# Mutating a nanobody against a short-chain dehydrogenase/reductase

Our target is a short-chain dehydrogenase/reductase from the Terrabacteria group, possibly just one domain of it.

Target sequence: MTKTILITGTSSGLGKGTARLFAHEGWNVVATMRRPEEERDLVQLPNVLVTRLDVQDRVSIVSAIEAAIARFERIDAVFKVVRRQ

Starting nanobody, numbered sequentially like the target: QVQLVESGGGLVQAGGSLRLSCAASESLRRFVAMGWFRQAPGPEREFVATIDIYDGYTYYRNSVKGRFTISRDNAKNTVYLQMNNMKPEDTAVYYCAANPNAMTDSESVYAYWGQGTQVTVSS

Folding the sequences together gives this model.
Amino acid sequence: MTKTILITGTSSGLGKGTARLFAHEGWNVVATMRRPEEERDLVQLPNVLVTRLDVQDRVSIVSAIEAAIARFERIDAVFKVVRRQ
Amino acid sequence: QVQLVESGGGLVQAGGSLRLSCAASESLRRFVAMGWFRQAPGPEREFVATIDIYDGYTYYRNSVKGRFTISRDNAKNTVYLQMNNMKPEDTAVYYCAANPNAMTDSESVYAYWGQGTQVTVSS
């Protein structure tokens, strides 16, 4: 059964690279970002859902999870990409 | 099979308004995004607006921002495009589109398309 990972901060850098890696390894990927309309690369990958998640907007968080479950039926892992000092 | 049917097109005077409807044959919650594209004489469709079905977030082509409003009615499985202060440049065939995977302005990512409805803006 195909596993699903939800990844935050996937518009660039580590998050985008992680999303690509998991998609390449056969996972379903929920790639979340603040402005999904600007994403041009991940939208081309099969079994990648690109959806809005703004940590300051609870509606977007709930909605991203709902979309993920509707599209892939399960979330097996969450990878939170944040900036650390 | 997903079917999208546009309606509400027609002739309108410059400065006028029209409301387009796009009825889906299935629940809108099957998609992540629905949107509108348009094609004037020429080879490519032009992005107009898109809406995230789950959180209602909207995104517009710059030239229509403030004049056009996209909205959804989940109970009717319908997405709307309210077009105000219309200009001759808005003359085109308008297409409804749906995408189960992404909210985007990229035409090639949208999986489902309607047949189009003509909108003509006279001066």

None of these binders has been made or assayed; every structure and outcome is a computed prediction.

## Step 1: N101→Y/S108→V

We begin in CDR3 with N101→Y/S108→V, and the design ranks far worse than the start. The binder's N101 has been hydrogen bonding to the target's R71 and pairing backbones with its V50, while S108 only grazes the target's Q44. The variant cannot be placed reliably, so we have no new contacts to read. We keep the starting design.

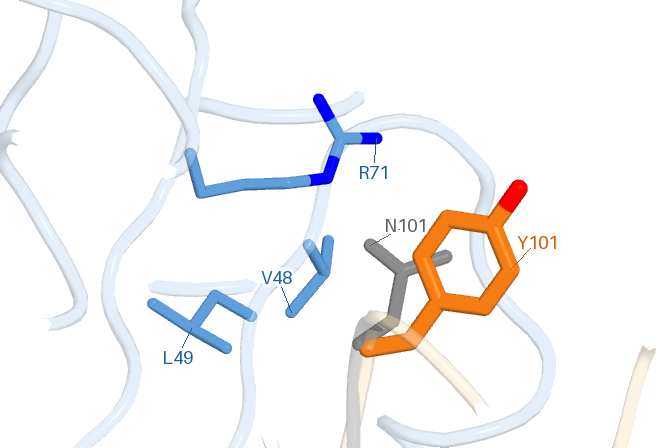
N101→Y laid onto the earlier pose near V48, L49 and R71, with the old side chain gray, the new one orange and target residues blue. In every panel, a dashed line is a polar contact in that particular model; the description keeps to bonds found in a majority of the models.

## Step 2: P100→R/M103→L

With P100→R/M103→L, also in CDR3, the design ranks far better. Proline hardly reaches the target's L49 and R71, whereas arginine lies against R71 and makes a backbone hydrogen bond to it. That may outweigh both the closeness of like charges and N101's lost bond to R71. Leucine rests on the target's P36, as methionine did. We cannot divide the credit, and both mutations go forward.

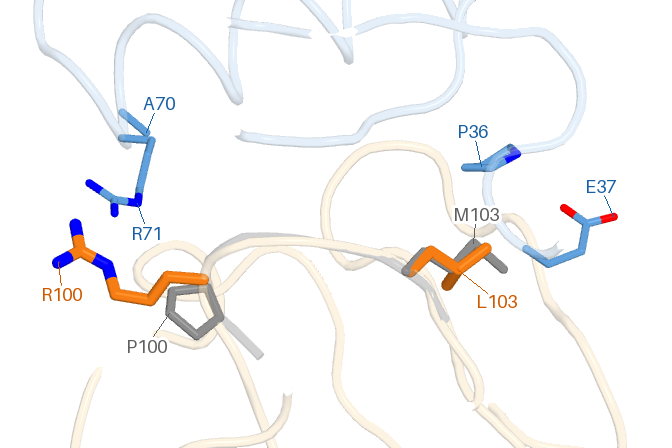
P100→R/M103→L with the target's P36, E37, A70 and R71.

## Step 3: Y54→F/A102→G/S106→E

Next comes Y54→F/A102→G/S106→E, which ranks better again. In CDR2, phenylalanine keeps tyrosine's contacts with the target helix at S63, E66 and A67, and adds A70. In CDR3, E106 forms a salt bridge with the target's R40, where serine only brushed Q44.

G102 gives up most of alanine's contact with the target's V43, but the binder's N101 now touches V43 and bonds to its backbone. Perhaps glycine lets the loop settle differently. The binder's Y57 also gains contact with P36 as L103 loses it. We carry all three forward.

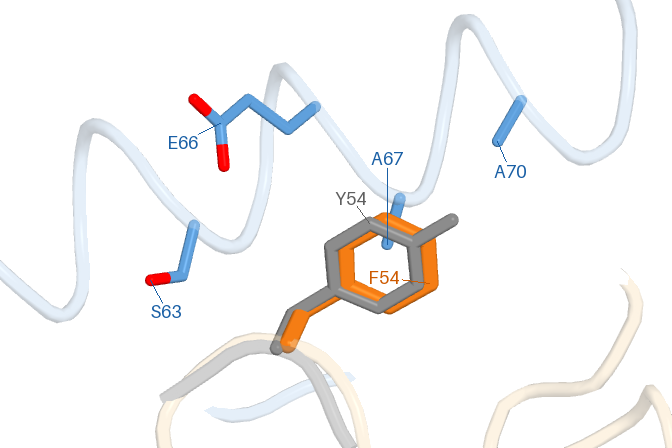
Y54→F beside the target's S63, E66, A67 and A70.

## Step 4: E106→D/V109→Q

The CDR3 pair E106→D/V109→Q ranks worse than the best design so far. Aspartate has the same charge but a shorter reach, and the salt bridge to the target's R40 disappears. Glutamine keeps valine's contact with the target's V43 and adds Q44, yet N101 loses its hold on V43 and L45. Either loss could matter, and we keep neither mutation.

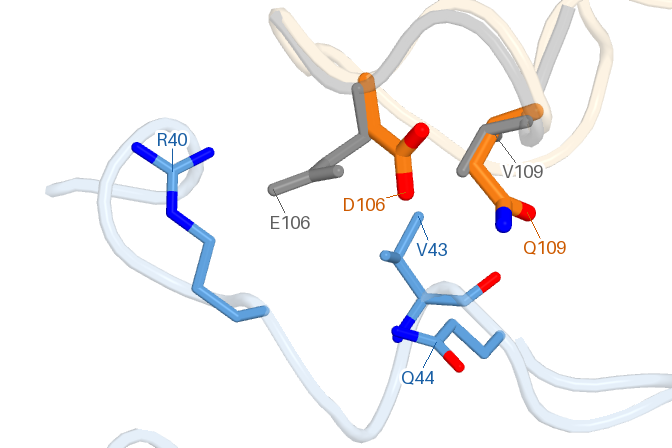
E106→D/V109→Q with the target's R40, V43 and Q44.

## Step 5: Y57→W/V109→S

For Y57→W/V109→S, the ranking is far worse. In CDR2, tyrosine spans the target's P36, E37 and R52. Tryptophan retains the hydrogen bond to E37 and the contact with R52, but no longer rests on P36 or E37. Serine, small and polar, largely lets go of the target's V43. Poorer packing at both sites is a plausible cause, and we move on without them.

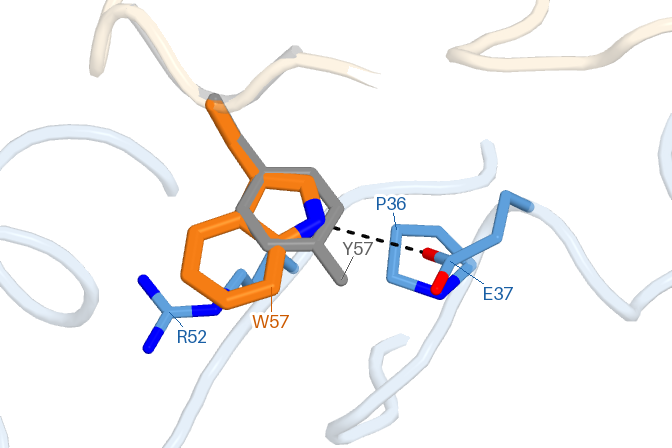
Y57→W near the target's P36, E37 and R52.

## Step 6: R100→W/V109→F

R100→W/V109→F puts two aromatics into CDR3 and ranks far worse. They replace the arginine lying along the target's R71 and the valine against its V43. The rings may be too bulky, but the predicted pose is too uncertain to say. Both are dropped.

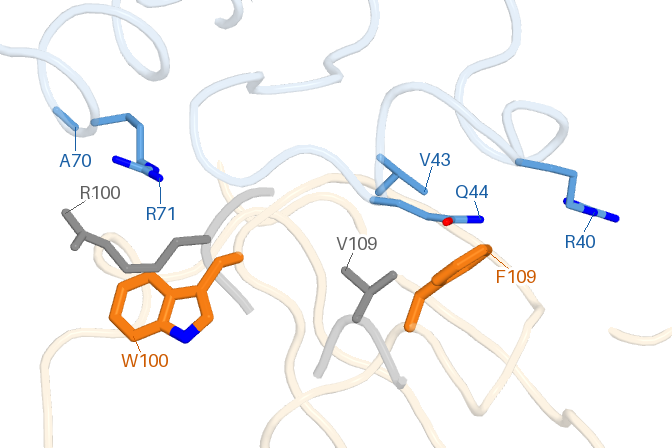
R100→W/V109→F with the target's R40, V43, Q44, A70 and R71.

## Step 7: V32→H/E106→I

Now we try V32→H/E106→I, and the result ranks better. In CDR1, histidine keeps valine's contact with the target's L49 and extends along that strand to T51, where it adds a hydrogen bond. Isoleucine gives up the salt bridge but still leans on the target's R40, whose long side chain offers nonpolar surface too. So that bridge is dispensable, at least in this combination. This becomes the best design so far.

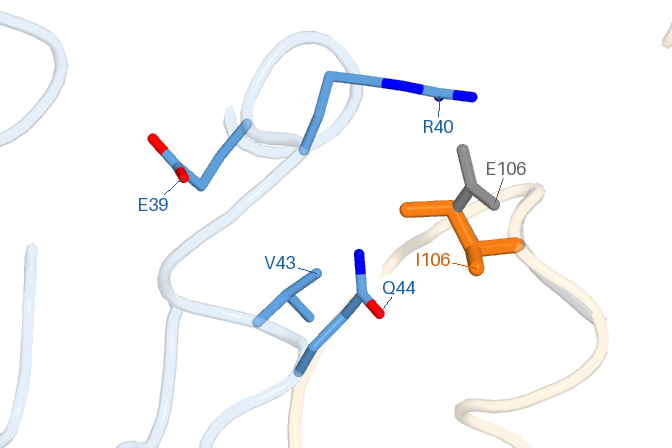
E106→I among the target's E39, R40, V43 and Q44.

## Step 8: F54→L/L103→F

Exchanging ring and branched chain, F54→L/L103→F, gives a design that ranks worse. L54 still touches the target's E66 and A67 but loses A70 and the backbone bond to S63. F103 adds P36 to leucine's contact with E37 and pairs backbones with V50. Elsewhere, the binder's D55 loses its salt bridge to R52, and N101 leaves V43. The losses seem to outweigh the gains, so we discard the pair.

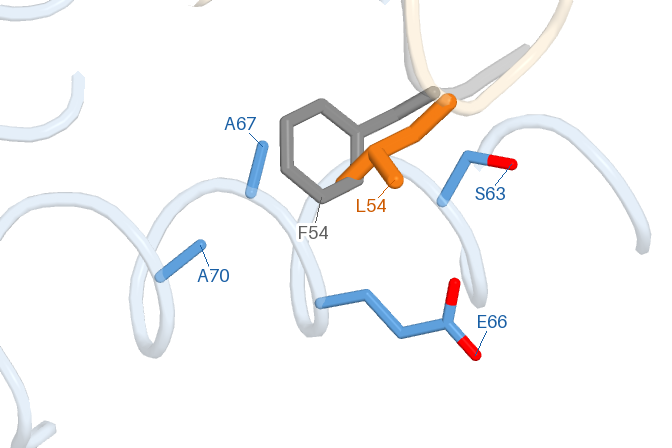
F54→L against the target's S63, E66, A67 and A70.

## Step 9: Y59→V/G102→D/I106→V

The combination Y59→V/G102→D/I106→V ranks far worse. V59 in CDR2 and V106 keep their predecessors' contacts with the target's E37 and R40, respectively. Aspartate fills the space glycine leaves beside the target's V43 and V50, bonding to the V50 backbone. Meanwhile N101 trades V43 for R71, and R100 loses its bond to R71. A charge between nonpolar residues may be unsettling the loop. None is retained.

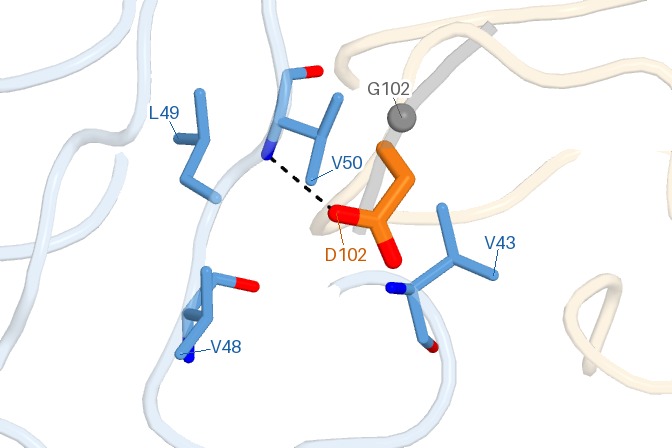
G102→D near the target's V43, V48, L49 and V50.

## Step 10: R29→H/N101→L/I106→W

With R29→H/N101→L/I106→W, we get a far worse ranking and no trustworthy pose. R29 in CDR1 by now only skims the target's E66 and A70, and I106 rests on R40. N101 does more, bonding to the target's backbone at V43 and L45, which a leucine side chain cannot do. That is one possible cause, and all three are set aside.

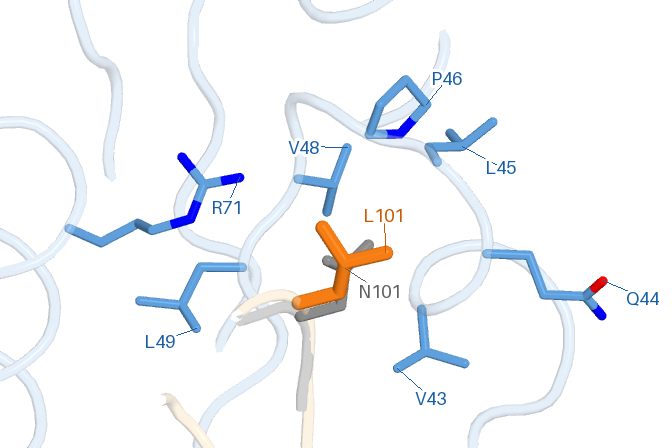
N101→L laid onto the earlier pose, near the target's V43, L45, V48 and R71.

## Step 11: R29→S/N101→E

R29→S/N101→E likewise ranks far worse, with no dependable placement on the target. Serine replaces a marginal contact. Glutamate is polar, but it is longer than asparagine and cannot donate hydrogen bonds to the target's backbone carbonyls, so polarity alone may not suffice. We keep neither.

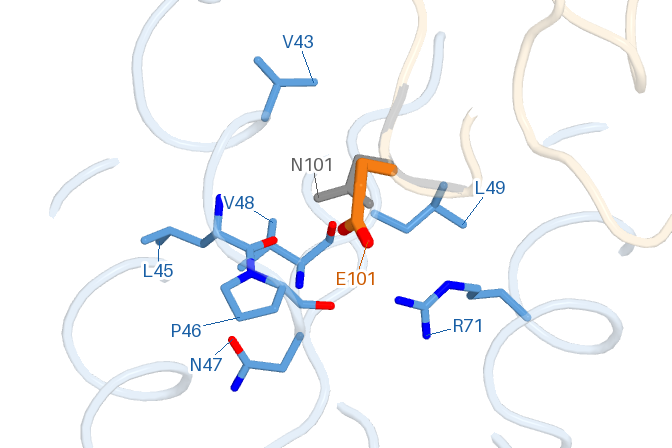
N101→E laid onto the earlier pose, near the target's V43, L45, N47 and R71.

## Step 12: R29→N/Y57→T/S108→P

Changing all three CDRs with R29→N/Y57→T/S108→P, we again see a far worse ranking. R29 and S108 are peripheral, whereas Y57 covers the target's P36, E37 and R52, probably too much ground for threonine. Proline could also bend CDR3. The pose is too doubtful to distinguish these ideas, and the variant is dropped.

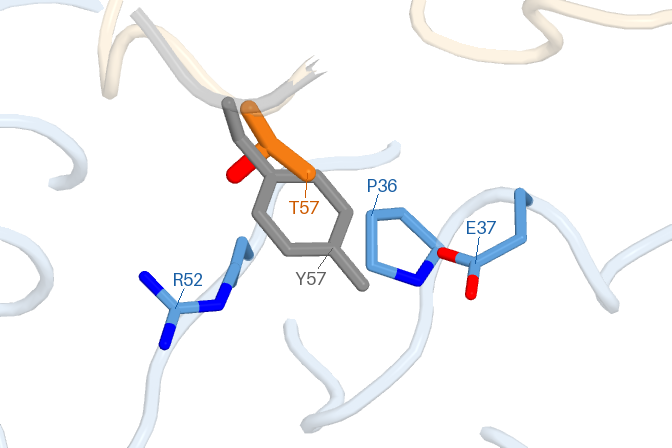
Y57→T laid onto the earlier pose, with the target's P36, E37 and R52.

## Step 13: R29→K/N101→V

The pair R29→K/N101→V ranks far worse and yields no credible complex. Lysine preserves the charge at a position that scarcely meets the target, so suspicion falls on valine, which is near asparagine's size but lacks its amide. Still, every R29 variant ranks far worse too, so we cannot clear that position. Both residues stay as they were.

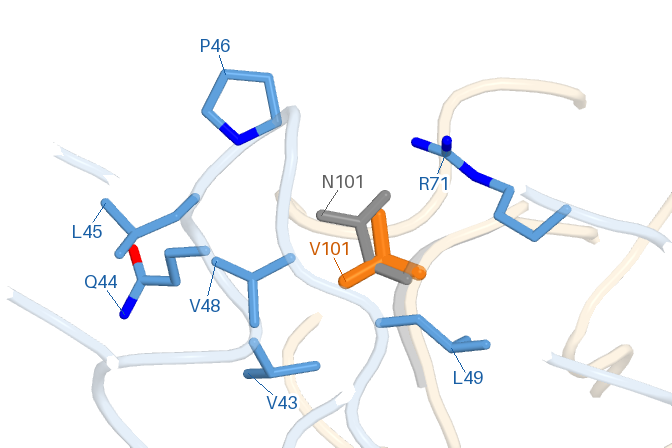
N101→V laid onto the earlier pose, near the target's V43, L45, V48 and R71.

## Step 14: F54→W/G102→R

When we make F54→W/G102→R, the design ranks worse. Tryptophan reproduces phenylalanine's contacts with the target helix. Arginine reaches the target's V43 and V50 and bonds to its backbone at L42 and V48, but N101 swaps V43 and L45 for R71. As in step 9, a side chain at 102 appears to displace its neighbor. We leave both behind.

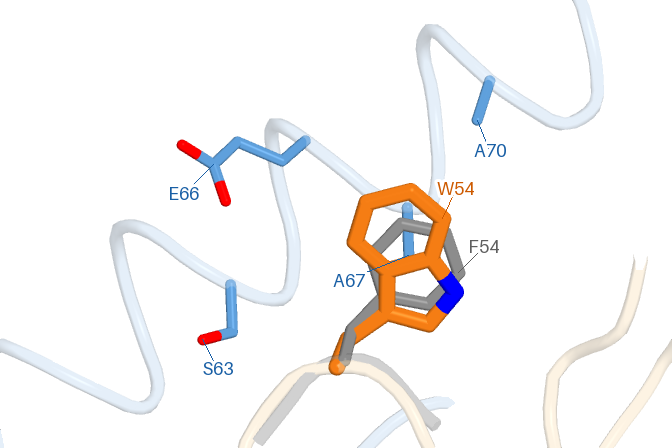
F54→W beside the target's S63, E66, A67 and A70.

## Step 15: D55→G/T104→G

Two glycines, D55→G/T104→G, rank worse. In CDR2, the salt bridge from D55 to the target's R52 goes, leaving a faint touch on S63. In CDR3, T104's contact with the target's V43 gives way to a slight one with E37. R100 also leaves R71, which N101 picks up. Lost contacts and looser loops could both contribute, and neither mutation stays.

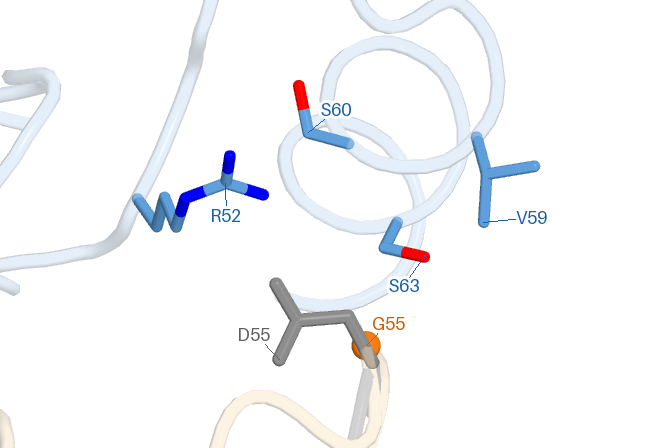
D55→G with the target's R52, V59, S60 and S63.

## Step 16: H32→A/F54→Y

H32→A/F54→Y ranks about the same as the best design so far. Alanine loses the target's T51 and only just reaches L49. Tyrosine keeps phenylalanine's contacts and also rests on S63, while N101 gains a bond to the target's V48 backbone. Either both mutations matter little or their effects cancel. We stay with H32 and F54.

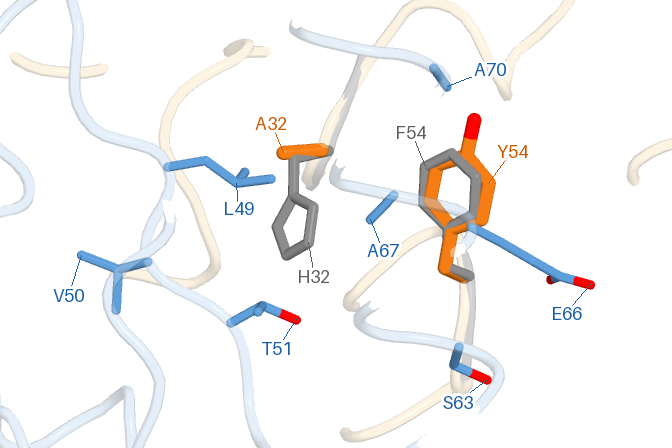
H32→A/F54→Y with the target's L49, T51, S63, E66, A67 and A70.

## Step 17: N101→Y/V109→N

With N101→Y/V109→N, the design ranks far worse. Y101 keeps the backbone pairing with the target's V50 but lies against R71, abandoning V43 and L45. N109 exchanges valine's packing for hydrogen bonds to the target's Q44 and V43 backbone, and T104 loses V43 as well. The new bonds apparently fail to replace that close fit, so neither mutation is adopted.

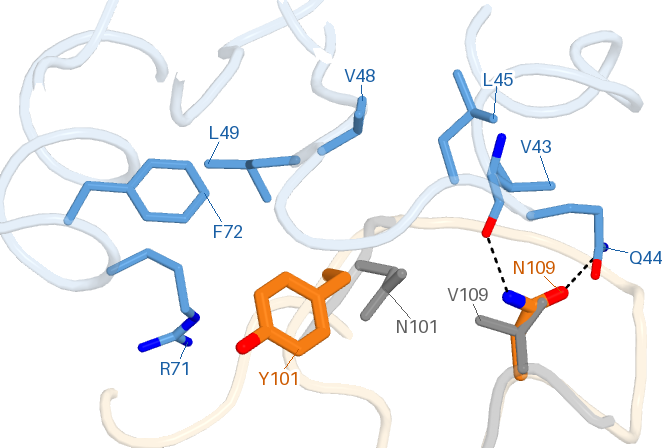
N101→Y/V109→N with the target's V43, Q44, L45, V48 and R71.

## What this target wants

The best design overall comes from step 7. It carries V32→H/Y54→F/P100→R/A102→G/M103→L/S106→I, ranks far better than the start and has a confidently predicted interface.

Final sequence: QVQLVESGGGLVQAGGSLRLSCAASESLRRFHAMGWFRQAPGPEREFVATIDIFDGYTYYRNSVKGRFTISRDNAKNTVYLQMNNMKPEDTAVYYCAANRNGLTDIESVYAYWGQGTQVTVSS

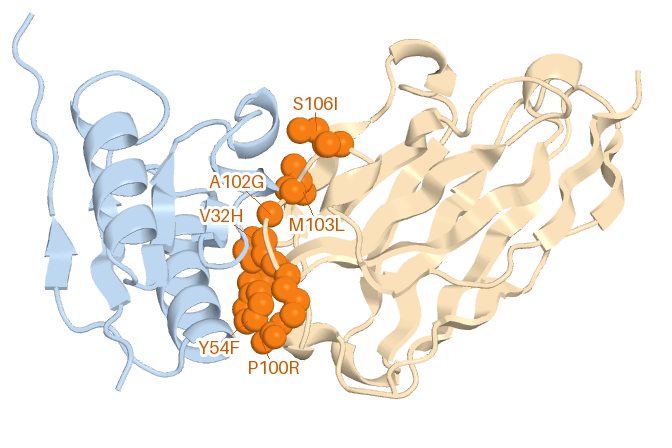
The final complex, target pale blue and binder pale orange, with side chains that differ from the start as orange spheres.

Because mutations always come in groups, our lessons about single positions are inferences. In CDR3, the predictions favor asparagine at 101, bonding to the target's backbone at V43 and L45 and pairing with V50; every design replacing it ranks far worse. They favor glycine at 102, and compact side chains, T104 and V109, against the target's V43. R100 along the target's R71 and L103 near E37 arrive together with the largest gain. The target's R40 takes a salt bridge from D105, and glutamate or isoleucine can lie against it at 106.

In CDR2, the predictions favor phenylalanine or tyrosine at 54 over the target's A67 and A70, aspartate at 55 opposite R52, and tyrosines at 57 and 59 around E37. In CDR1, histidine at 32 reaches the target's T51 but appears replaceable.

For predicted binding, avoid replacing N101 or Y57, stripping D55 and T104 to glycine, putting a charged side chain at 102, or making 109 polar or bulky. Above all, be wary of new contacts that come at the expense of the loop's fit around the target's V43.